Designing a minibinder against RaiA

The target is the ribosome-associated translation inhibitor RaiA from the Patescibacteria group, or possibly one domain of it.

Target sequence: MEIKYFVQNFILDDKSKKFLEEKIKKLERFSDKIWEAKVDVSYNPDRIKEQIFRLEINLRMPNKILRGVIRAANLQTAIDQVEQKLKRQLRKYKGFGQTKKRLTQKIIRKIKRKI

The site runs along the target's first strand and the loop after it, with helix residues K17 and E21 on one side and strand residues K38 and D40 on the other. Nothing here is measured in a lab: the structures and the effect of every change are computed.

Starting 93-residue binder: NDENVLEFSMNRLKDKDGNPYLRFTAKKGDKELTLSVGKDGKLSEDTYERIKEFFERFGVSESDFREFLERMREQMRDVFGGAYDDFFDRALQ

Folding the sequences together gives this model.
């Protein structure tokens, strides 16, 4: 999986990158089909305190991009909240894939019986 | 310093006289490109070639190269208005 960072008016230190990468790695537990994570971090001190950080993560998957956007007062809060948001979306995507796989297996068995 | 990690960053800074300038950084692995642009600086053909060479040498896709240039344009417009539009019009054609 490739990781791309886009950082505006903020210094994204190695500790924060490691924390982000650990969270993104945990998301791979729900799907091994994540090709790319695009991470947008921006700092805007002119916004209200609760929104000075904007974190957007886009997960590129087959036929879909899953997107999470959070505004928060600090980066760690934004990371935790965006992870939960993406985790919920990944569970939904995995459940759809499992249903499709089961249906495909049913169809294959039905065809084999006719032969 | 992971080869699968690409980082673009930009910072709005001020010089000793309080004049705004922008610093753009592109990183992949242990390789880095840094550009600083102020109000009286010019983005030249040499600057474009430096950016292009970085992306080609380190295997960055054309879509990532274009996205970097588009994000640069947005930040340059926010700080300097249209002063650098000619550079980006040529670079993004």
């Amino acid at each position: 999986m490739e990781i791309k960072y886009f950082v505006q008016n903020f210094i994204l230190d190695d500790k924060s990158k490691k924390f982000l990468e650990e969270k993104i790695k945990k998301l791979e537990r729900f799907s091994d089909k994540i090709w790319e994570a695009k991470v947008d971090v921006s700092y805007n001190p002119d916004r209200i305190k609760e929104q000075i950080f904007r974190l957007e993560i886009n997960l590129r998957m087959p036929n879909k991009i899953l997107r999470g956007v959070i505004r928060a007062a600090n980066l760690q809060t934004a990371i935790d909240q965006v992870e939960q948001k993406l985790k919920r979306q990944l569970r939904k995507y995995k459940g759809f894939g499992q249903t499709k796989k089961r249906l495909t297996q049913k169809i294959i068995r039905k065809i084999k019986r006719k032969i | 310093n992971d080869e699968n990690v690409l980082e673009f960053s930009m910072n709005r800074l001020k010089d000793k006289d309080g004049n705004p300038y922008l610093r753009f950084t592109a990183k992949k692995g242990d390789k880095e490109l840094t550009l600083s642009v102020g109000k009286d600086g010019k983005l030249s053909e040499d600057t474009y070639e430096r950016i292009k060479e970085f992306f080609e040498r380190f295997g960055v896709s054309e879509s990532d190269f274009r996205e970097f240039l588009e994000r640069m344009r947005e930040q340059m417009r926010d700080v300097f208005g249209g002063a650098y539009d000619d550079f980006f019009d040529r670079a993004l054609q």

The binder's first strand pairs with the target's through backbone hydrogen bonds. From the binder's second helix, D64, E67 and R71 form salt bridges with target K4, K38 and D40, respectively. Every replacement is in the binder, and each mutant is built on and compared with the baseline, the best design so far.

Is D to V at position 64, in the second helix, likely to hurt the interaction with the target?

Result: Yes, predicted binding weakens. Valine still rests against target K4 but cannot keep aspartate's salt bridge, and binder R71 now lies near the like-charged target K38. The lost charge pairing is the likely cost, and the baseline stands.

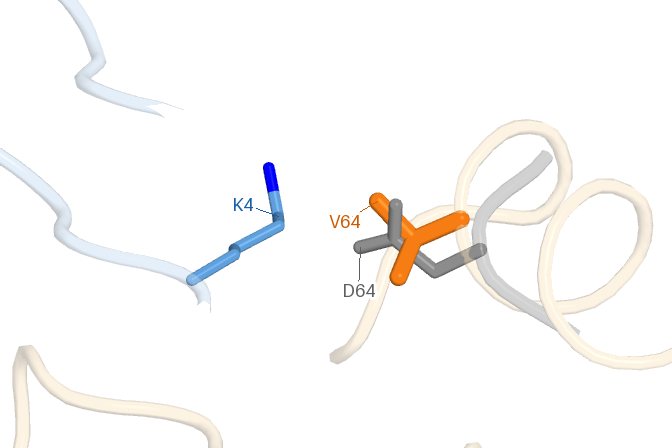
D to V at position 64 beside target K4, with the old side chain gray, the new one orange and target residues blue. Each close-up shows one of several predicted models, with close polar atoms joined by dashes; the discussion ignores those that don't recur across predictions.

What is the binding consequence of N to G at position 11, in the first strand?

Result: Decline, as modelled. Asparagine hydrogen-bonds to the backbone of target F10, whereas glycine only grazes target N9. Binder R12 also stops packing against that N9. Removing the side chain probably loosens this end of the strand, and the mutant is dropped.

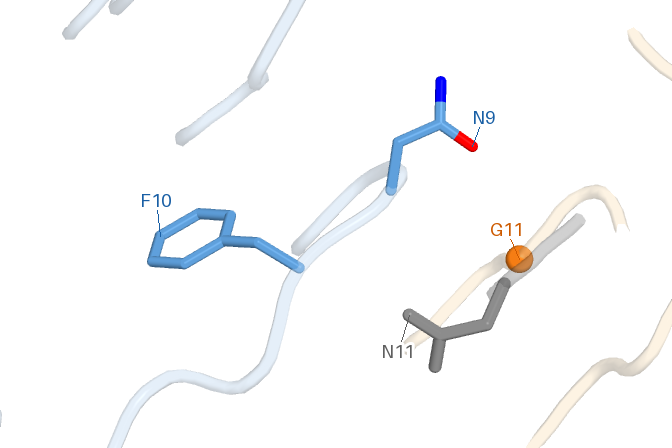
N to G at position 11, with target N9 and F10.

What happens to binding with V to E at position 5, E to L at position 7 and K to S at position 16?

Result: It is predicted to get weaker, so none is kept. Both strand positions still contact target Y5, but the salt bridge to target K17 moves from position 7 to position 5, where the acid may be repelled by nearby target E21. Binder N11 also loses its hydrogen bond. Loop position 16 has no lasting target contact either way.

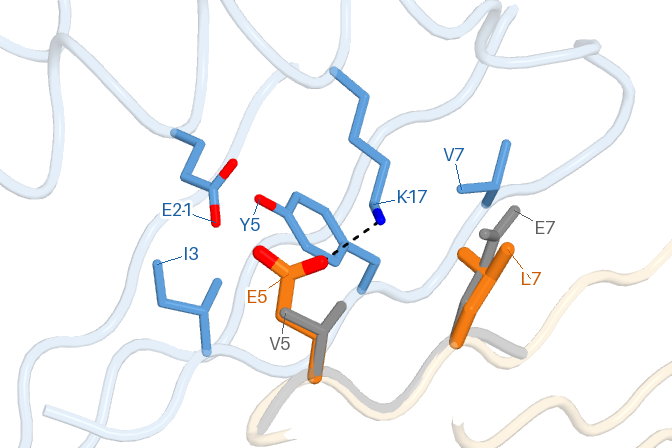
V to E at position 5 and E to L at position 7, with target Y5, K17 and E21.

Is the mutant with M to F at position 10, in the first strand, better, worse or the same as the baseline?

Result: Better, by prediction, and it becomes the baseline. Both residues form backbone hydrogen bonds with target V7 and N9. Binder N11 switches its hydrogen bond from target F10 to N9, and binder N4 loses its bond to target I3. These shifts do not clearly explain the gain.

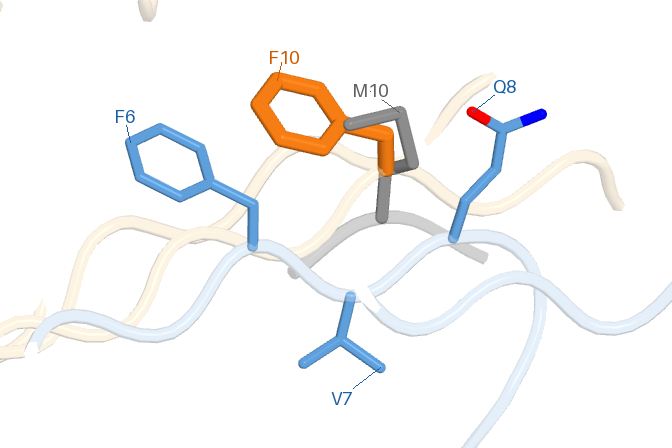
M to F at position 10, with target F6, V7 and Q8.

Could F to Y at position 10, together with R to E at position 71, weaken the interaction?

Result: Yes, predicted binding falls sharply and the mutant is discarded. No reliable bound arrangement emerges, so new contacts cannot be read. In the baseline, R71 lies against target F6 and pairs with target D40, which a glutamate would be expected to repel. Tyrosine's added hydroxyl could also contribute.

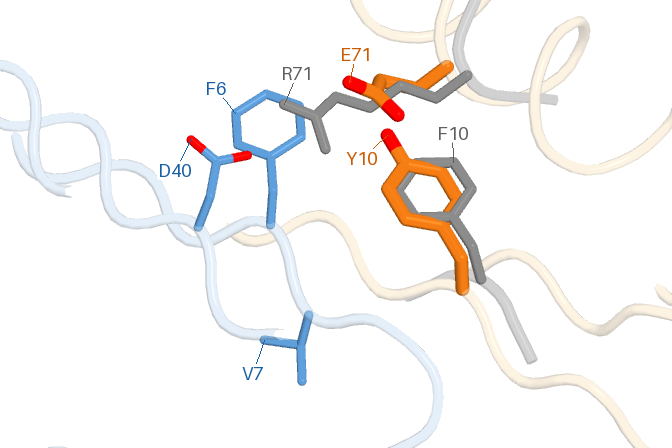
F to Y at position 10 and R to E at position 71, with target F6, V7 and D40.

Are V to I at position 5 and L to D at position 6 likely to hurt the interaction?

Result: Yes, a large loss is predicted, and neither is kept. Isoleucine still contacts target Y5 and also reaches target E21. Aspartate, like leucine, touches target K4 and bonds to the backbone of Y5, so the contacts explain little. Aspartate generally suits strands poorly, but its effect is not isolated here.

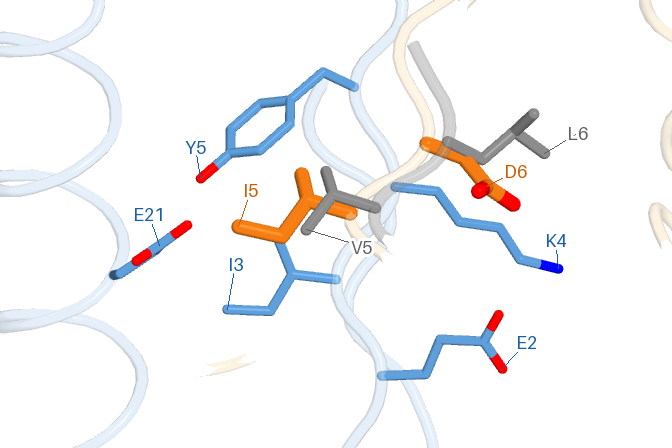
V to I at position 5 and L to D at position 6, with target K4, Y5 and E21.

With phenylalanine now at position 10, what verdict describes the consequence of N to G at position 11?

Result: Decline, and the predicted drop is large. Asparagine's hydrogen bond to the backbone of target N9 disappears, and glycine makes no lasting contact. Binder N4 regains its bond to target I3, while binder D64 nears the like-charged target E36. Glycine's flexibility may add to the cost, and asparagine stays.

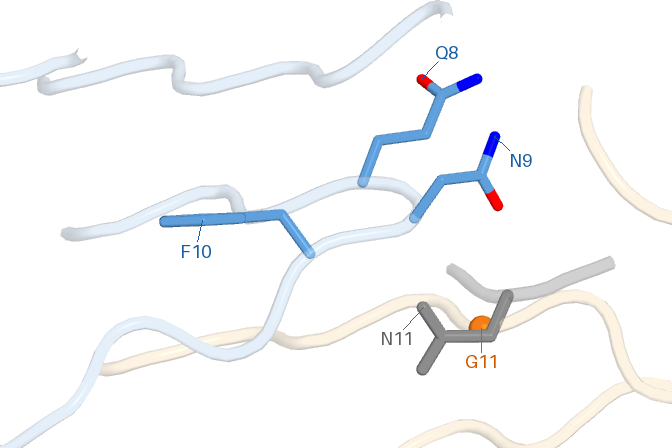
N to G at position 11, with target Q8, N9 and F10.

What happens with L to A at position 6, S to T at position 9 and D to E at position 78?

Result: Predicted binding improves, and all three enter the baseline. Alanine gives up leucine's packing on target K4 but bonds to the backbone of target I3 as well as Y5. Position 9 still only brushes target V7, and helix position 78 has no lasting contact.

Elsewhere, binder N4 bonds to target I3, binder N11 bonds to target F10, and binder F10 settles against target F6. The strands seem to pair more fully, though no single replacement can take the credit.

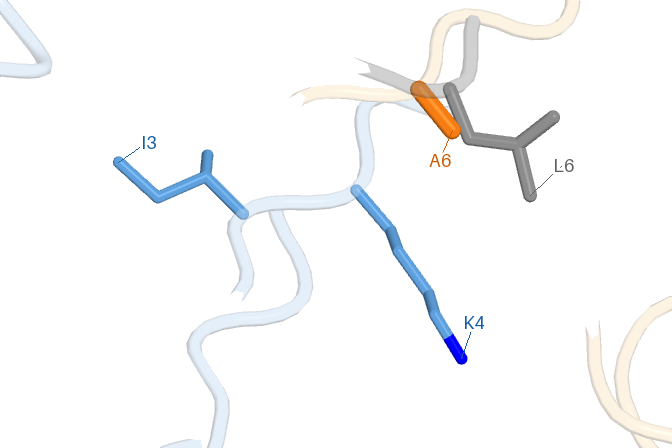
L to A at position 6, with target I3 and K4.

Is the mutant with E to K at position 7, T to E at position 9 and D to L at position 64 better, worse or the same?

Result: Much worse, by prediction, so the baseline holds. Lysine touches target Y5 and K17 but cannot keep the salt bridge to K17. Leucine contacts target K4 and F6 but forfeits the bridge to K4. Glutamate packs against target V7, while binder N11 and R12 lose their hydrogen bonds to target N9. The added packing apparently cannot offset the lost polar contacts.

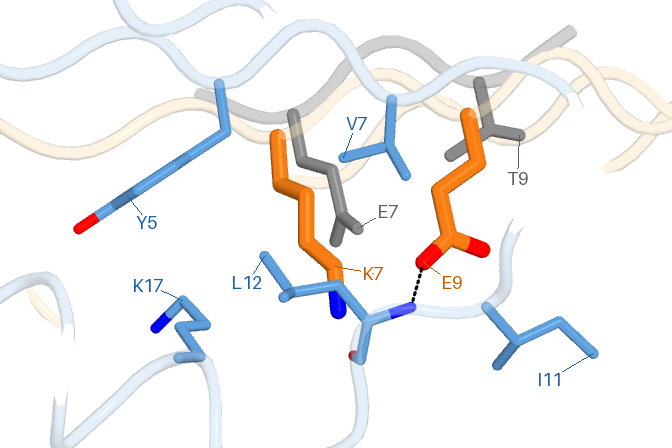
E to K at position 7 and T to E at position 9, with target Y5, V7 and K17.

Could F to I at position 10 weaken the interaction?

Result: Yes, it is expected to weaken it greatly, and phenylalanine stays. Isoleucine keeps the backbone bonds to target V7 and N9 but loses the packing against target F6. Binder T9 moves against target V7, and binder N11 loses its bond to target N9. A short, branched side chain seems a poor substitute for the ring.

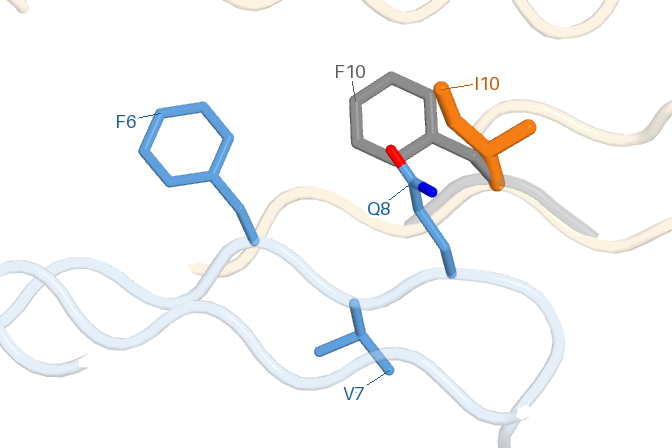
F to I at position 10, with target F6, V7 and Q8.

Are F to W at position 8 and D to M at position 64 likely to hurt the interaction?

Result: Yes, severely in the prediction, and both are set aside. The complex is too uncertain to show new contacts. Baseline F8 bonds to the backbone of target Y5 and V7 and lies against target F6. Tryptophan may crowd that spot, and methionine cannot form a salt bridge with target K4.

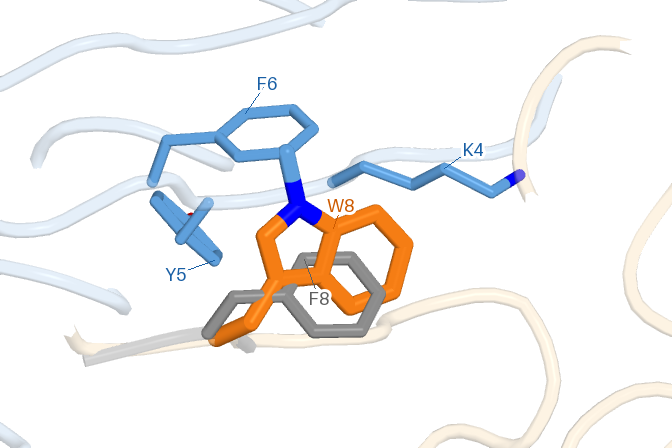
F to W at position 8, with target K4, Y5 and F6.

What verdict sums up D to S at position 64, R to L at position 71 and E to A at position 74?

Result: Decline, a steep one as computed, so the baseline is unchanged. The mutant has no dependable placement on the target. It removes the charges that pair with target K4 and D40, a plausible cause, whereas binder E74 has no lasting target contact to lose.

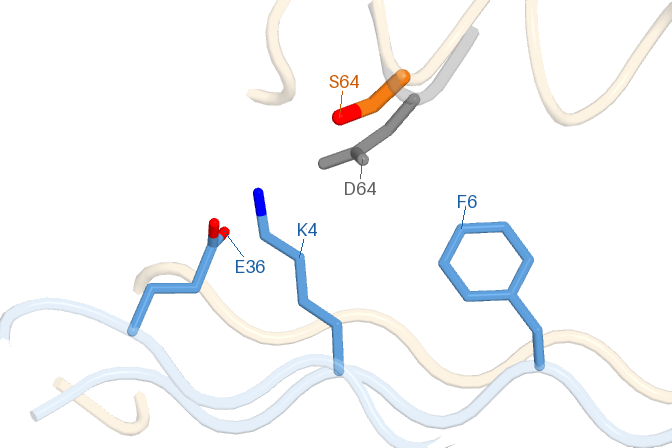
D to S at position 64, laid onto the baseline's pose, with target K4, F6 and E36.

What happens to binding with N to K at position 4, in the loop before the first strand?

Result: Predicted binding is roughly unchanged, and asparagine stays. Either residue bonds to target I3 through the backbone, which probably explains why the side chain matters little.

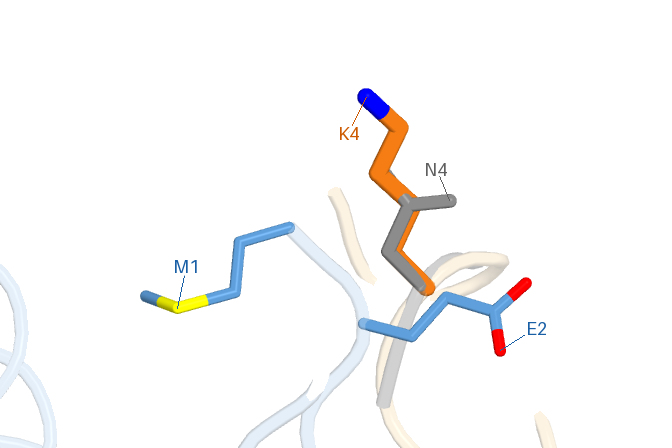
N to K at position 4, with target M1 and E2.

Is the mutant with F to L at position 10 better, worse or the same as the baseline?

Result: Far worse, as modelled, and it is not kept. Like isoleucine, leucine retains the backbone bonds but loses contact with target F6, while binder T9 packs against target V7. Being hydrophobic is apparently not enough here, and the flat aromatic ring seems to matter.

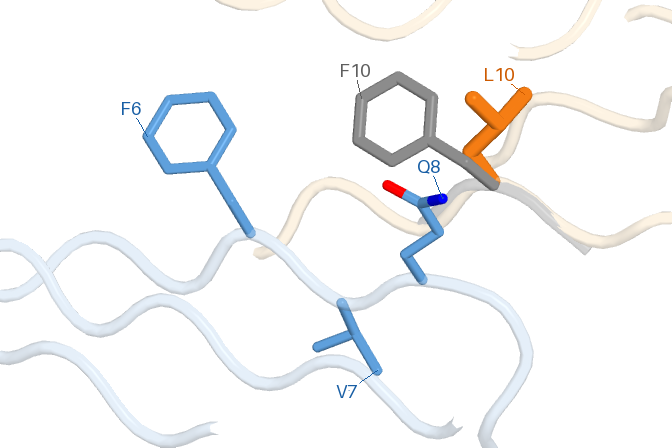
F to L at position 10, with target F6, V7 and Q8.

Could A to F at position 6, T to M at position 9 and R to T at position 12 weaken the interaction?

Result: Yes, predicted binding drops heavily, so none carries forward. The new phenylalanine packs on target K4 and methionine on target V7, and backbone bonding persists at positions 6 and 12. Binder N11 loses its bond to target N9. Extra bulk may strain the pairing, but the contacts leave so large a drop mostly unexplained.

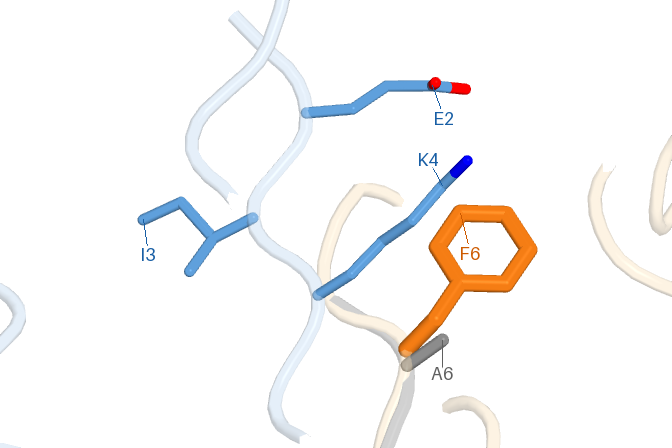
A to F at position 6, with target E2, I3 and K4.

Is V to T at position 5 likely to hurt the interaction?

Result: No, it is predicted to stay about the same, and valine remains. Threonine gives up the packing against target Y5 and only skims target I3 and E21. Its similar branched shape suits a strand, which may be enough.

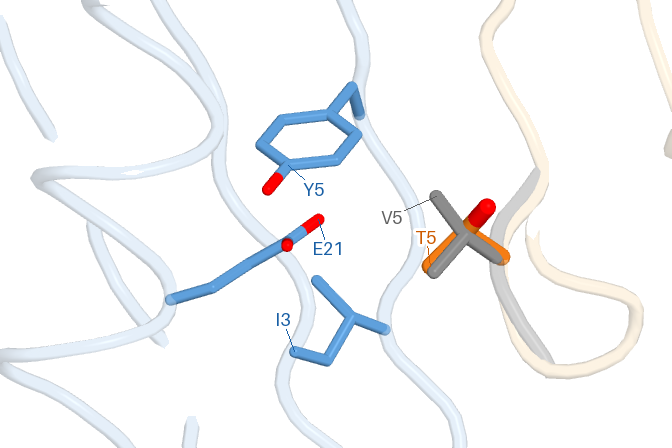
V to T at position 5, with target I3, Y5 and E21.

What is the consequence of N to S at position 1 with A to L at position 83?

Result: Improvement, as computed, and both join the baseline. Neither the chain's first residue nor position 83, in the third helix, holds a target contact before or after. The contacts therefore offer no explanation, and an effect on the binder's own fold is only a guess.

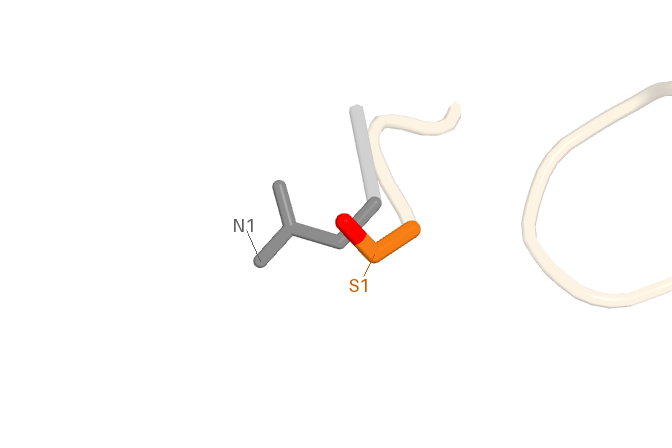
N to S at position 1, with no target residue close enough to be drawn.

What happens to binding with N to L at position 11?

Result: Little changes in the prediction, so asparagine is retained. Leucine trades hydrogen bonds to the backbone of target N9 and F10 for packing against target N9, F10 and I11, and binder R12 loses its bond to N9. Packing seems able to stand in for hydrogen bonding, an option glycine lacks.

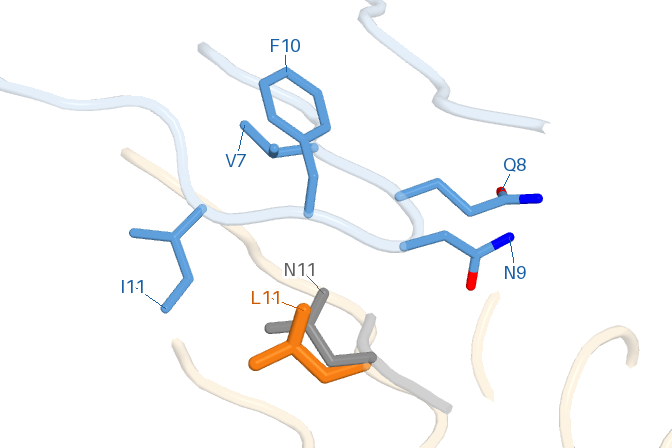
N to L at position 11, with target N9, F10 and I11.

The best design overall carries S1, A6, T9, F10, E78 and L83. It is predicted to bind far better than the start, with a confidently modelled interface in which binder Q75 also hydrogen-bonds to target Q8.

Final sequence: SDENVAEFTFNRLKDKDGNPYLRFTAKKGDKELTLSVGKDGKLSEDTYERIKEFFERFGVSESDFREFLERMREQMREVFGGLYDDFFDRALQ

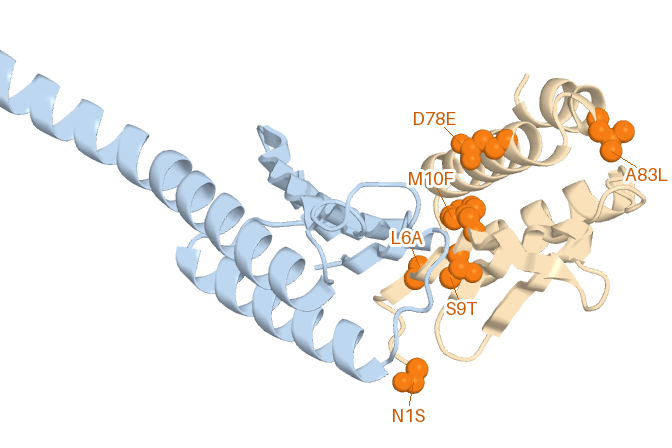
The whole final complex, with the target pale blue, the binder pale orange and side chains that differ from the start as orange spheres.

For this target, the predictions favor a binder strand whose backbone pairs with target I3, Y5, V7 and N9. The clearest side-chain preference is phenylalanine at binder position 10, which joins binder F8 against target F6 and outperforms methionine, isoleucine and leucine. Position 11 needs a side chain that reaches the target's loop, either asparagine or leucine. Small residues at positions 6 and 9 look suitable, though that evidence comes from combined replacements. Position 4 tolerates lysine, and position 5 threonine.

Around the strand, the favored designs keep complementary charges: binder E7, D64, E67 and R71 opposite target K17, K4, K38 and D40, respectively. Only the acid at position 64 is tested alone. The predictions argue against glycine at position 11, aliphatic residues at position 10 and removing or reversing those charges, and more tentatively against aspartate at position 6 or added bulk at positions 6, 8 and 9.